# Fitting a helical minibinder to an SRPBCC family protein

The surface covered by this binder was largely hydrophobic. It belonged to an SRPBCC family protein from Pseudomonadota, and it combined a valine-rich helix with part of another helix and loops bearing proline, phenylalanine, leucine and isoleucine. A few threonines and glutamines added polar side chains.

Target sequence: MSQQRIDVVQEFRKPVEEVFAYLADHNNLTKVFGIPVKRVRDGQGDVNGVGSVRSMGFAPLAVEETVVGVVQNQSIDYEITRGGGPLKNHHGRLTFTKTASGSRVQWSITFESPLPVVGTVVRQVLKQGLSMGLRKIA

The starting design was a 68-residue minibinder with two helices: SDKEEIKKLYKKAKEFLQQMMVLMQKMAENADDDDEEMKKLKKKFKKLYEKFEKLAEKLEKLIEELKQ

This is the structural model for those sequences.
């Protein structure tokens, strides 16, 4: 089983509250990843909060991701709960920090693959896409 | 050599996955359409996925053979 990790850091000249609200909205993630993303289940009390689910991509690469933790304006944790093909134990975390000139986002993703080549290629392409996507909205 | 072929196949696998990402972007731009264009894009995407999967399997075998 091949373990993979992505860490992307992006600075924003926007308040942390604005960046958090934007990235917490499942339907905005299309602008980051450039793929179809849609909320398919509302969370508890907050439509994008804990328990909410987003659908991403198209079959056979489609996944559903569930928000499993939120600390307002500080962090969001999520996991693949449906699909993902050969990928296992996926976990994503966004960490938001207020800075002197705005805010900072760290986006961390970990996963495992029983096929090392698949894991390596996915990590490289996803890291590049995420970095470019965050820079585009910054 | 086997090492050079492995490098070439890794590059090809990355190209296939990148092409699939471009197709997903096109499909996202036309997500409300349920026409023949969308059906063609989905079919092309599935073919690229199959090529990527087969190439990844070939790479796994070659890498495993070099470790013996």
């Amino acid at each position: 089983m091949s373990q993979q990790r992505i860490d992307v850091v992006q600075e924003f000249r926007k308040p942390v509250e604005e960046v958090f609200a934007y990235l917490a909205d499942h339907n905005n993630l299309t602008k980051v990843f450039g793929i179809p993303v849609k909320r398919v289940r509302d969370g508890q009390g907050d439509v994008n909060g804990v328990g909410s689910v987003r659908s991403m991509g198209f079959a056979p690469l489609a996944v559903e991701e569930t928000v499993v933790g939120v600390v307002q304006n500080q962090s969001i944790d999520y996991e693949i709960t449906r699909g993902g093909g050969p990928l296992k134990n996926h976990h994503g975390r966004l960490t938001f920090t207020k800075t002197a000139s705005g805010s900072r986002v760290q986006w961390s993703i970990t996963f495992e693959s029983p096929l090392p080549v698949v894991g390596t290629v996915v990590r490289q392409v996803l890291k590049q896409g995420l970095s470019m996507g965050l820079r585009k909205i910054a | 050599s086997d090492k050079e072929e492995i490098k070439k196949l890794y590059k090809k696998a990355k190209e296939f996955l990148q092409q699939m990402m471009v197709l997903m972007q096109k499909m996202a731009e036309n997500a409300d359409d349920d026409d023949e264009e969308m059906k063609k894009l989905k079919k092309k995407f599935k073919k690229l996925y199959e090529k990527f999967e087969k190439l990844a399997e070939k790479l796994e075998k070659l890498i495993e053979e070099l470790k013996q």

All structures and binding outcomes described here were computed, with no measured affinities behind them. Each variant was made from the working design, meaning the best one up to that point, and compared with it.

## 1. Y10E/M27Q

The binder's Tyr10 and Met27, both in helix 1, became glutamate and glutamine. Neither had identifiable partners, because the starting design could not be placed reliably on the target. The result was a predicted loss. The variant's placement was also uncertain, so contacts could not explain the difference.

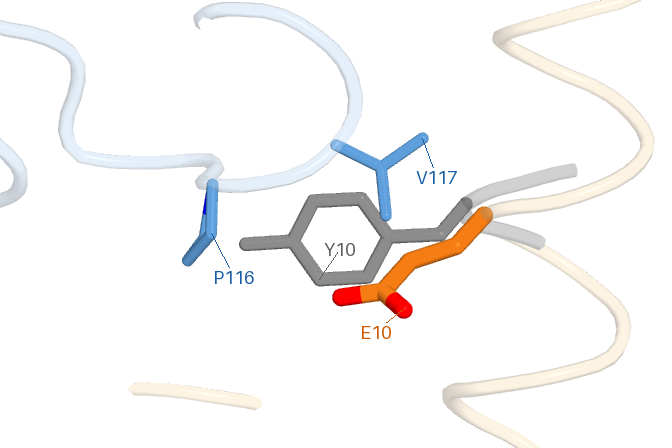
Y10E near target Pro116 and Val117, with the old binder laid onto the new pose, the old side chain in gray, the new one in orange and target residues in blue. The close-ups each come from a single predicted structure, whose polar contacts are dashed; the description keeps to bonds found in a majority of the models.

## 2. Y49N/E60D

In binder helix 2, Tyr49 became asparagine and Glu60 became aspartate, again with no dependable contacts to start from. Predicted binding was essentially unchanged, and the starting design stayed. With neither version convincingly docked, this said little about either position.

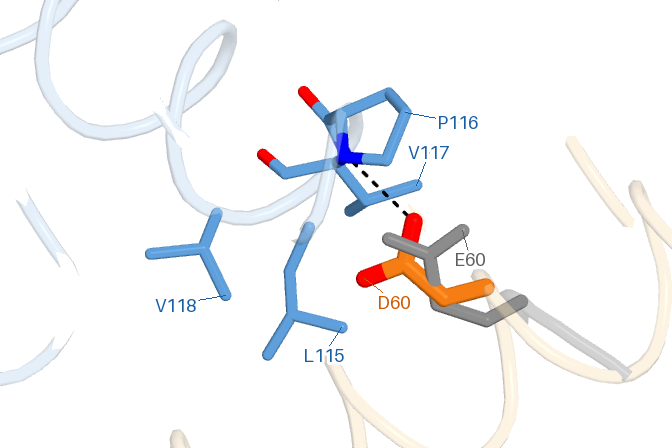
E60D beside target Leu115, Pro116, Val117 and Val118.

## 3. F52Q/L59K

Polar glutamine and charged lysine replaced the hydrophobic Phe52 and Leu59 of binder helix 2, whose partners were likewise unknown. A predicted loss followed. Removing hydrophobic side chains may have weakened the binder's own packing, but there was no trustworthy complex to support an explanation.

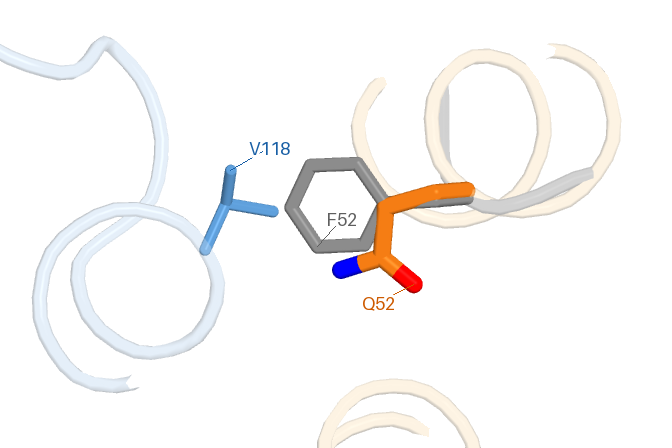
F52Q near target Val118, with the old binder laid onto the new pose.

## 4. M24Q/K46M

This variant changed the binder's Met24 in helix 1 to glutamine and Lys46 in helix 2 to methionine. Neither old residue had an established contact. The pair brought a large predicted gain and became the working design.

The binder now had a well-defined position. Its Gln24 lay against target Ile35, Gly57 and Phe58 and hydrogen-bonded to the Phe58 backbone, while its Met46 rested on target Pro60. A glutamine amide can make a directional bond to exposed loop backbone, and methionine offers a proline ring an uncharged, greasy neighbor. Either or both may have settled the binder in place.

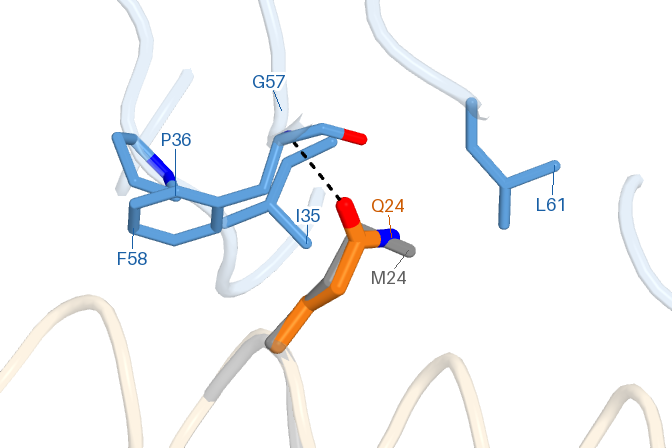
M24Q among target Ile35, Pro36, Gly57, Phe58 and Leu61.

## 5. K14E/E60R

Two binder charges were reversed. Lys14 in helix 1 had touched target Val121, Gln124 and Val125, with a hydrogen bond to Gln124. Glu60 had touched target Leu115 and Val117 and bonded to the Val117 backbone.

The predicted loss was large, and the binder no longer docked reliably. Glutamate can accept a hydrogen bond from a backbone NH, whereas arginine's side chain is a donor. That mismatch was a plausible cause, though K14E may have contributed.

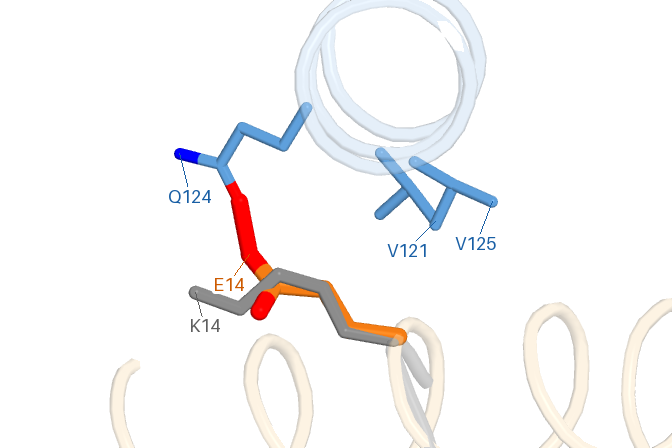
K14E beside target Val121, Gln124 and Val125.

## 6. M20F/F45Y

The binder's Met20 in helix 1, which contacted target Leu61, became phenylalanine. Its Phe45 in helix 2, nestled against target Phe58, Pro60 and Leu61, became tyrosine. Together they caused a large predicted loss and left the placement uncertain. A rigid ring at position 20 may have crowded the loop, or the added hydroxyl at 45 may have been a poor match for nonpolar surroundings.

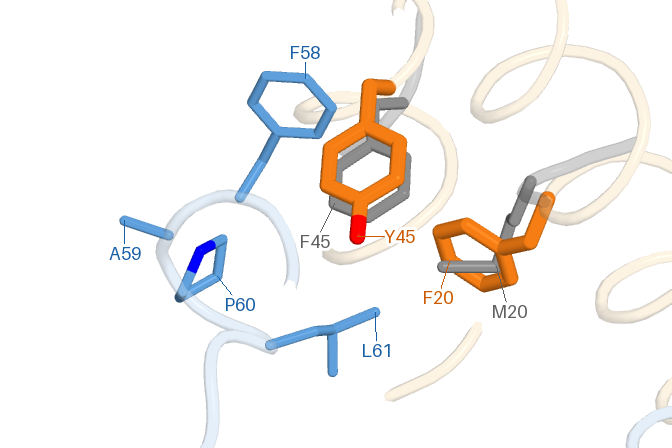
F45Y and M20F around target Phe58, Ala59, Pro60 and Leu61.

## 7. L17I/A28K

In binder helix 1, Leu17 became isoleucine and Ala28 became lysine. The leucine had sat against target Val121, Val122 and Val125, and the alanine against Pro36. This variant suffered a large predicted loss, with no dependable binding arrangement. Isoleucine branches closer to the backbone than leucine and may have fitted the valines poorly, but its effect could not be separated from that of the new charge at 28.

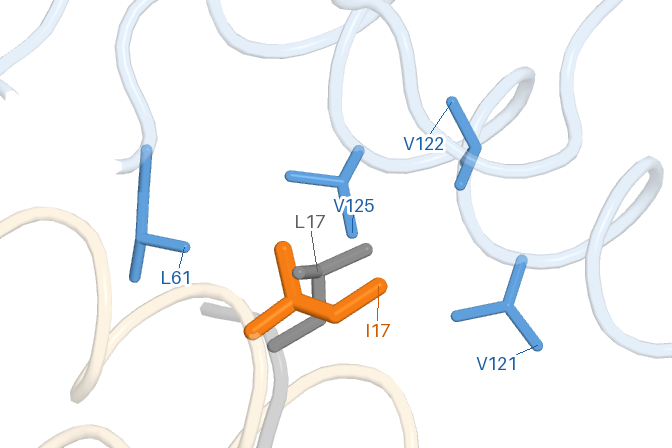
L17I with target Leu61, Val121, Val122 and Val125.

## 8. Y10E/E60D

The binder's Tyr10, lying across target Val117, Thr120 and Val121, became glutamate. Its Glu60, bonded to the target's Val117 backbone, was shortened to aspartate. The outcome was a large predicted loss, and the docking became ambiguous. Glutamate probably could not replace the ring's nonpolar surface, and aspartate may have fallen short of the backbone. E60D had seemed harmless in variant 2, but that binder had no settled interface to lose.

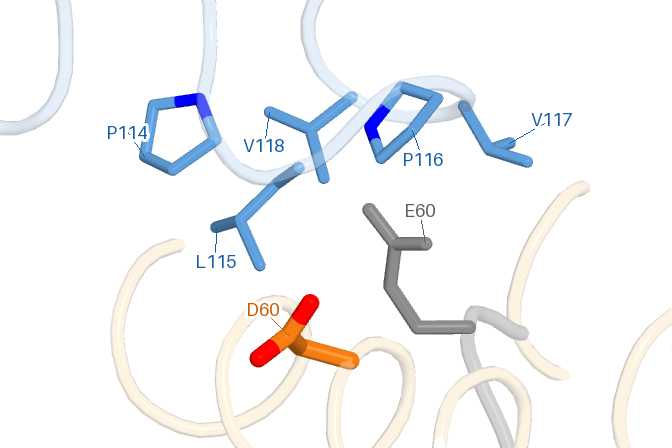
E60D alongside target Pro114, Leu115, Pro116, Val117 and Val118.

## 9. Q25W/A28G

Tryptophan replaced Gln25 in binder helix 1, which only grazed target Gly34, and glycine replaced Ala28, the neighbor of target Pro36. These mutations gave a predicted loss.

Trp25 reached target Thr30, Gly34 and Ile35, but Gly28 only skimmed Pro36 and Phe58, and the binder's Phe45 lost contact with target Phe58. The bulky ring may have shifted the binder, or glycine may have loosened the helix.

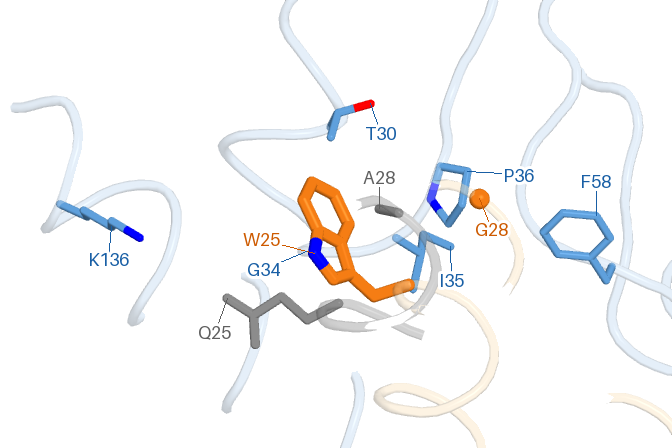
Q25W and A28G with target Thr30, Gly34, Ile35, Pro36, Phe58 and Lys136.

## 10. A56L/E60A

In binder helix 2, Ala56 grew to leucine and Glu60 shrank to alanine. Ala56 had brushed target Val117 and Val118, while Glu60 had met Leu115 and bonded to the Val117 backbone. A large predicted loss resulted, leaving no credible placement. Alanine's side chain could not make that hydrogen bond, which fitted the pattern of variants 5 and 8, although crowding by Leu56 was also possible.

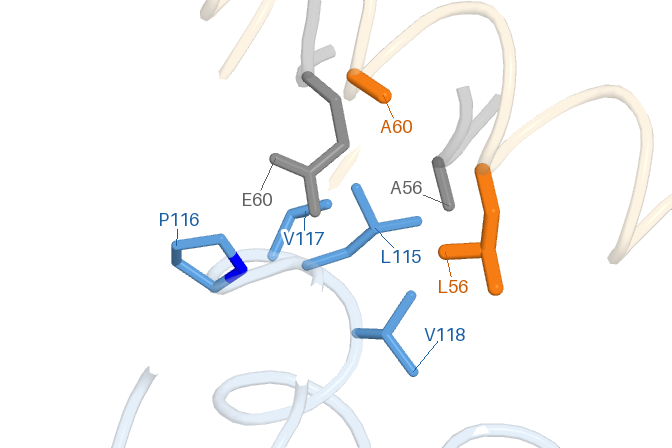
E60A and A56L near target Leu115, Pro116, Val117 and Val118.

## 11. Q24M/A28L

The binder's Gln24, bonded to the target's Phe58 backbone, reverted to methionine, and its Ala28, beside target Pro36, became leucine. The predicted loss was large. Although the binder kept Met46, its position became unreliable again. This was consistent with an important role for the glutamine's hydrogen bond, but the accompanying leucine prevented a clean test.

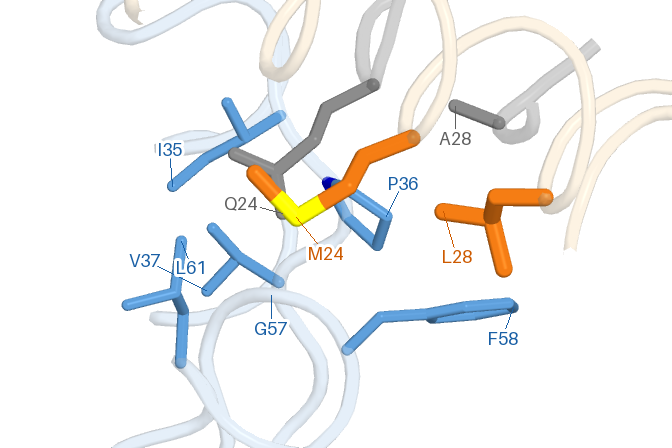
Q24M and A28L among target Ile35, Pro36, Val37, Gly57, Phe58 and Leu61.

## 12. K14V/A28H

Valine replaced the binder's Lys14, which had lain along target Val121, Gln124 and Val125 and bonded to Gln124. Histidine replaced its Ala28, which had touched target Pro36. This produced a predicted gain, and the variant became the working design.

Val14 kept contact with target Val121 and Gln124. His28 spread over target Gly34, Ile35 and Pro36 and hydrogen-bonded to Thr30. Elsewhere, the binder's Tyr10 left target Val117 and bonded to Gln124 and the Thr120 backbone, while its Gln24 reached target Leu61.

Histidine may have suited this spot by combining a flat ring with hydrogen bonding, which lysine, glycine and leucine could not do. The gain could also have come from Val14 and the rearrangement nearby.

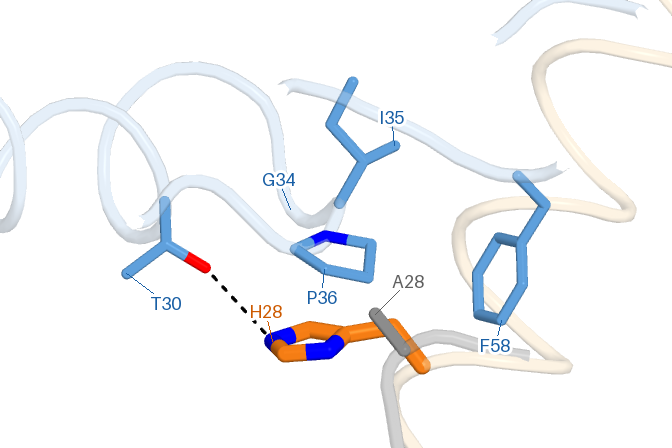
A28H with target Thr30, Gly34, Ile35, Pro36 and Phe58.

## 13. A13G/M21F

Two lightly engaged residues of binder helix 1 changed. Ala13, just within reach of target Val121, became glycine, and Met21, grazing target Leu61 and Val125, became phenylalanine. The variant showed a predicted loss.

Gly13 stayed marginal, and Phe21 met target Phe33 and Ile35. However, the binder's Tyr10 lost its bond to target Thr120, its Gln24 left Leu61 and its Glu60 left Pro116. The new ring or a more flexible helix may have disturbed the wider fit.

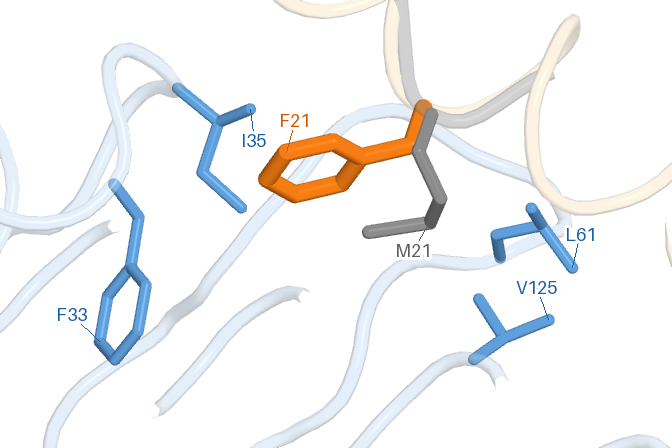
M21F amid target Phe33, Ile35, Leu61 and Val125.

## 14. M27A/I63M

The binder's Met27, resting on target Phe58, became alanine, and its Ile63 in helix 2, against target Val117, became methionine. A predicted loss came with the change.

Both positions kept their partners, and the binder's Met21 picked up target Ile35. Yet its Leu17 parted from target Val121, its Gln24 left Leu61, and its Gln25 lost a bond to the Phe33 backbone. Reshaping both ends of the interface may have tilted the binder.

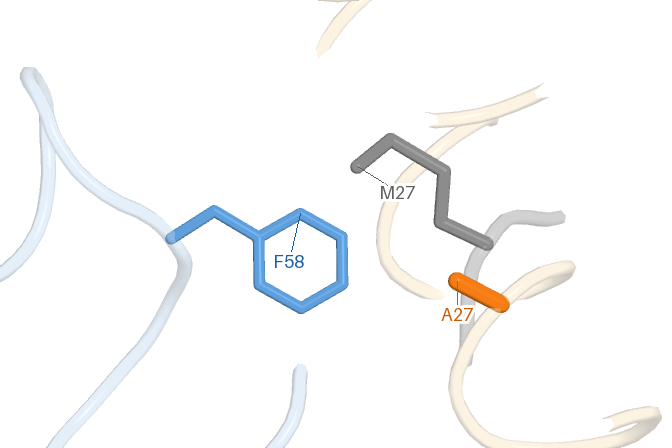
M27A next to target Phe58.

## 15. Y10H/Y49L

Histidine replaced the binder's Tyr10, which had covered target Thr120 and Val121 and bonded to Gln124 and the Thr120 backbone. Leucine replaced its Tyr49, which had covered target Pro60 and Leu61. The result was a large predicted loss.

His10 still touched target Thr120 and Val121 and bonded to Thr120, but not to Gln124. Leu49 retained only Pro60. The binder's Met20 and Gln24 also lost target Leu61, and its Glu60 lost Pro116. The smaller side chains probably lacked the reach of the tyrosines.

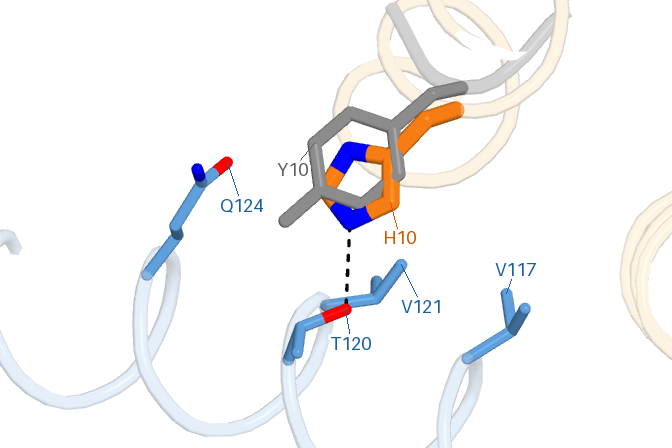
Y10H beside target Val117, Thr120, Val121 and Gln124.

## 16. Q18F/L59F

Phenylalanine replaced both Gln18 in binder helix 1 and Leu59 in helix 2. The glutamine had touched target Val125 and hydrogen-bonded to Gln128, while the leucine had met Val117. This led to a large predicted loss and an unresolved placement. Phe18 could not preserve the hydrogen bond, and either ring may have been too bulky for the fit against the target helix.

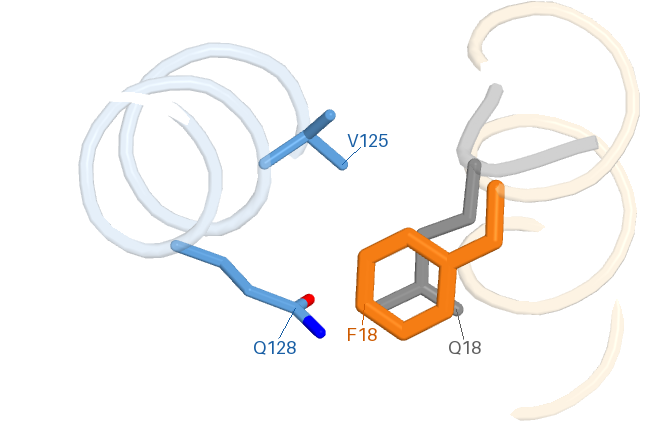
Q18F near target Val125 and Gln128, with the variant laid onto the earlier design's pose.

## The best design and what the target favored

Variant 12 was the best overall. It carried K14V/M24Q/A28H/K46M, with a confidently modelled interface and a large predicted gain over the start.

Final sequence: SDKEEIKKLYKKAVEFLQQMMVLQQKMHENADDDDEEMKKLKKKFMKLYEKFEKLAEKLEKLIEELKQ

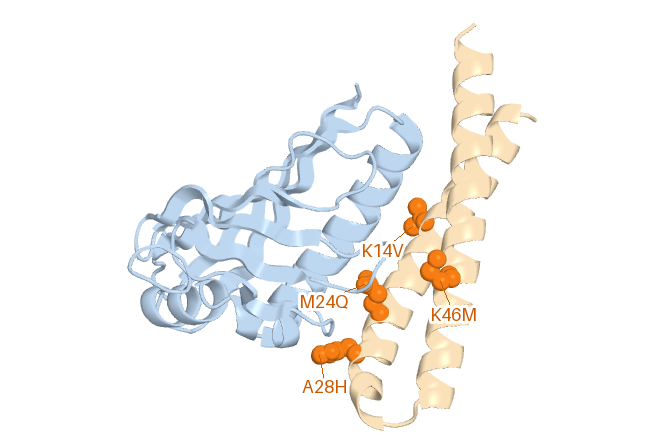
The whole final complex, with the target in pale blue, the binder in pale orange and side chains that differ from the start as orange spheres.

The predictions favored closely fitting nonpolar surfaces over two target patches. Along the valine-rich helix, these came from the binder's aliphatic Val14, Leu17, Leu59 and Ile63 and aromatic Tyr10 and Phe52. Over the target loop containing Phe58, Pro60 and Leu61, they came from flexible Met20, Met27 and Met46 and the rings of Phe45 and Tyr49.

They also favored polar side chains long enough to reach the target's backbone: glutamine at binder position 24 for Phe58, glutamine at 25 for Phe33, glutamate at 60 for Val117 and Val118, and tyrosine at 10 for Thr120. The binder's Tyr10, Gln18 and His28 supplied further hydrogen bonds to target Gln124, Gln128 and Thr30, respectively.

Because mutations came in pairs, each single-position preference remained an inference. Taken together, the predictions argued against giving up the backbone bonds at 24 and 60, shrinking the tyrosines, putting glycine in helix 1, or adding large aromatic rings at 18, 20, 21, 25 or 59. Even on this hydrophobic surface, they favored a snug fit with well-placed hydrogen bonds over extra hydrophobic bulk.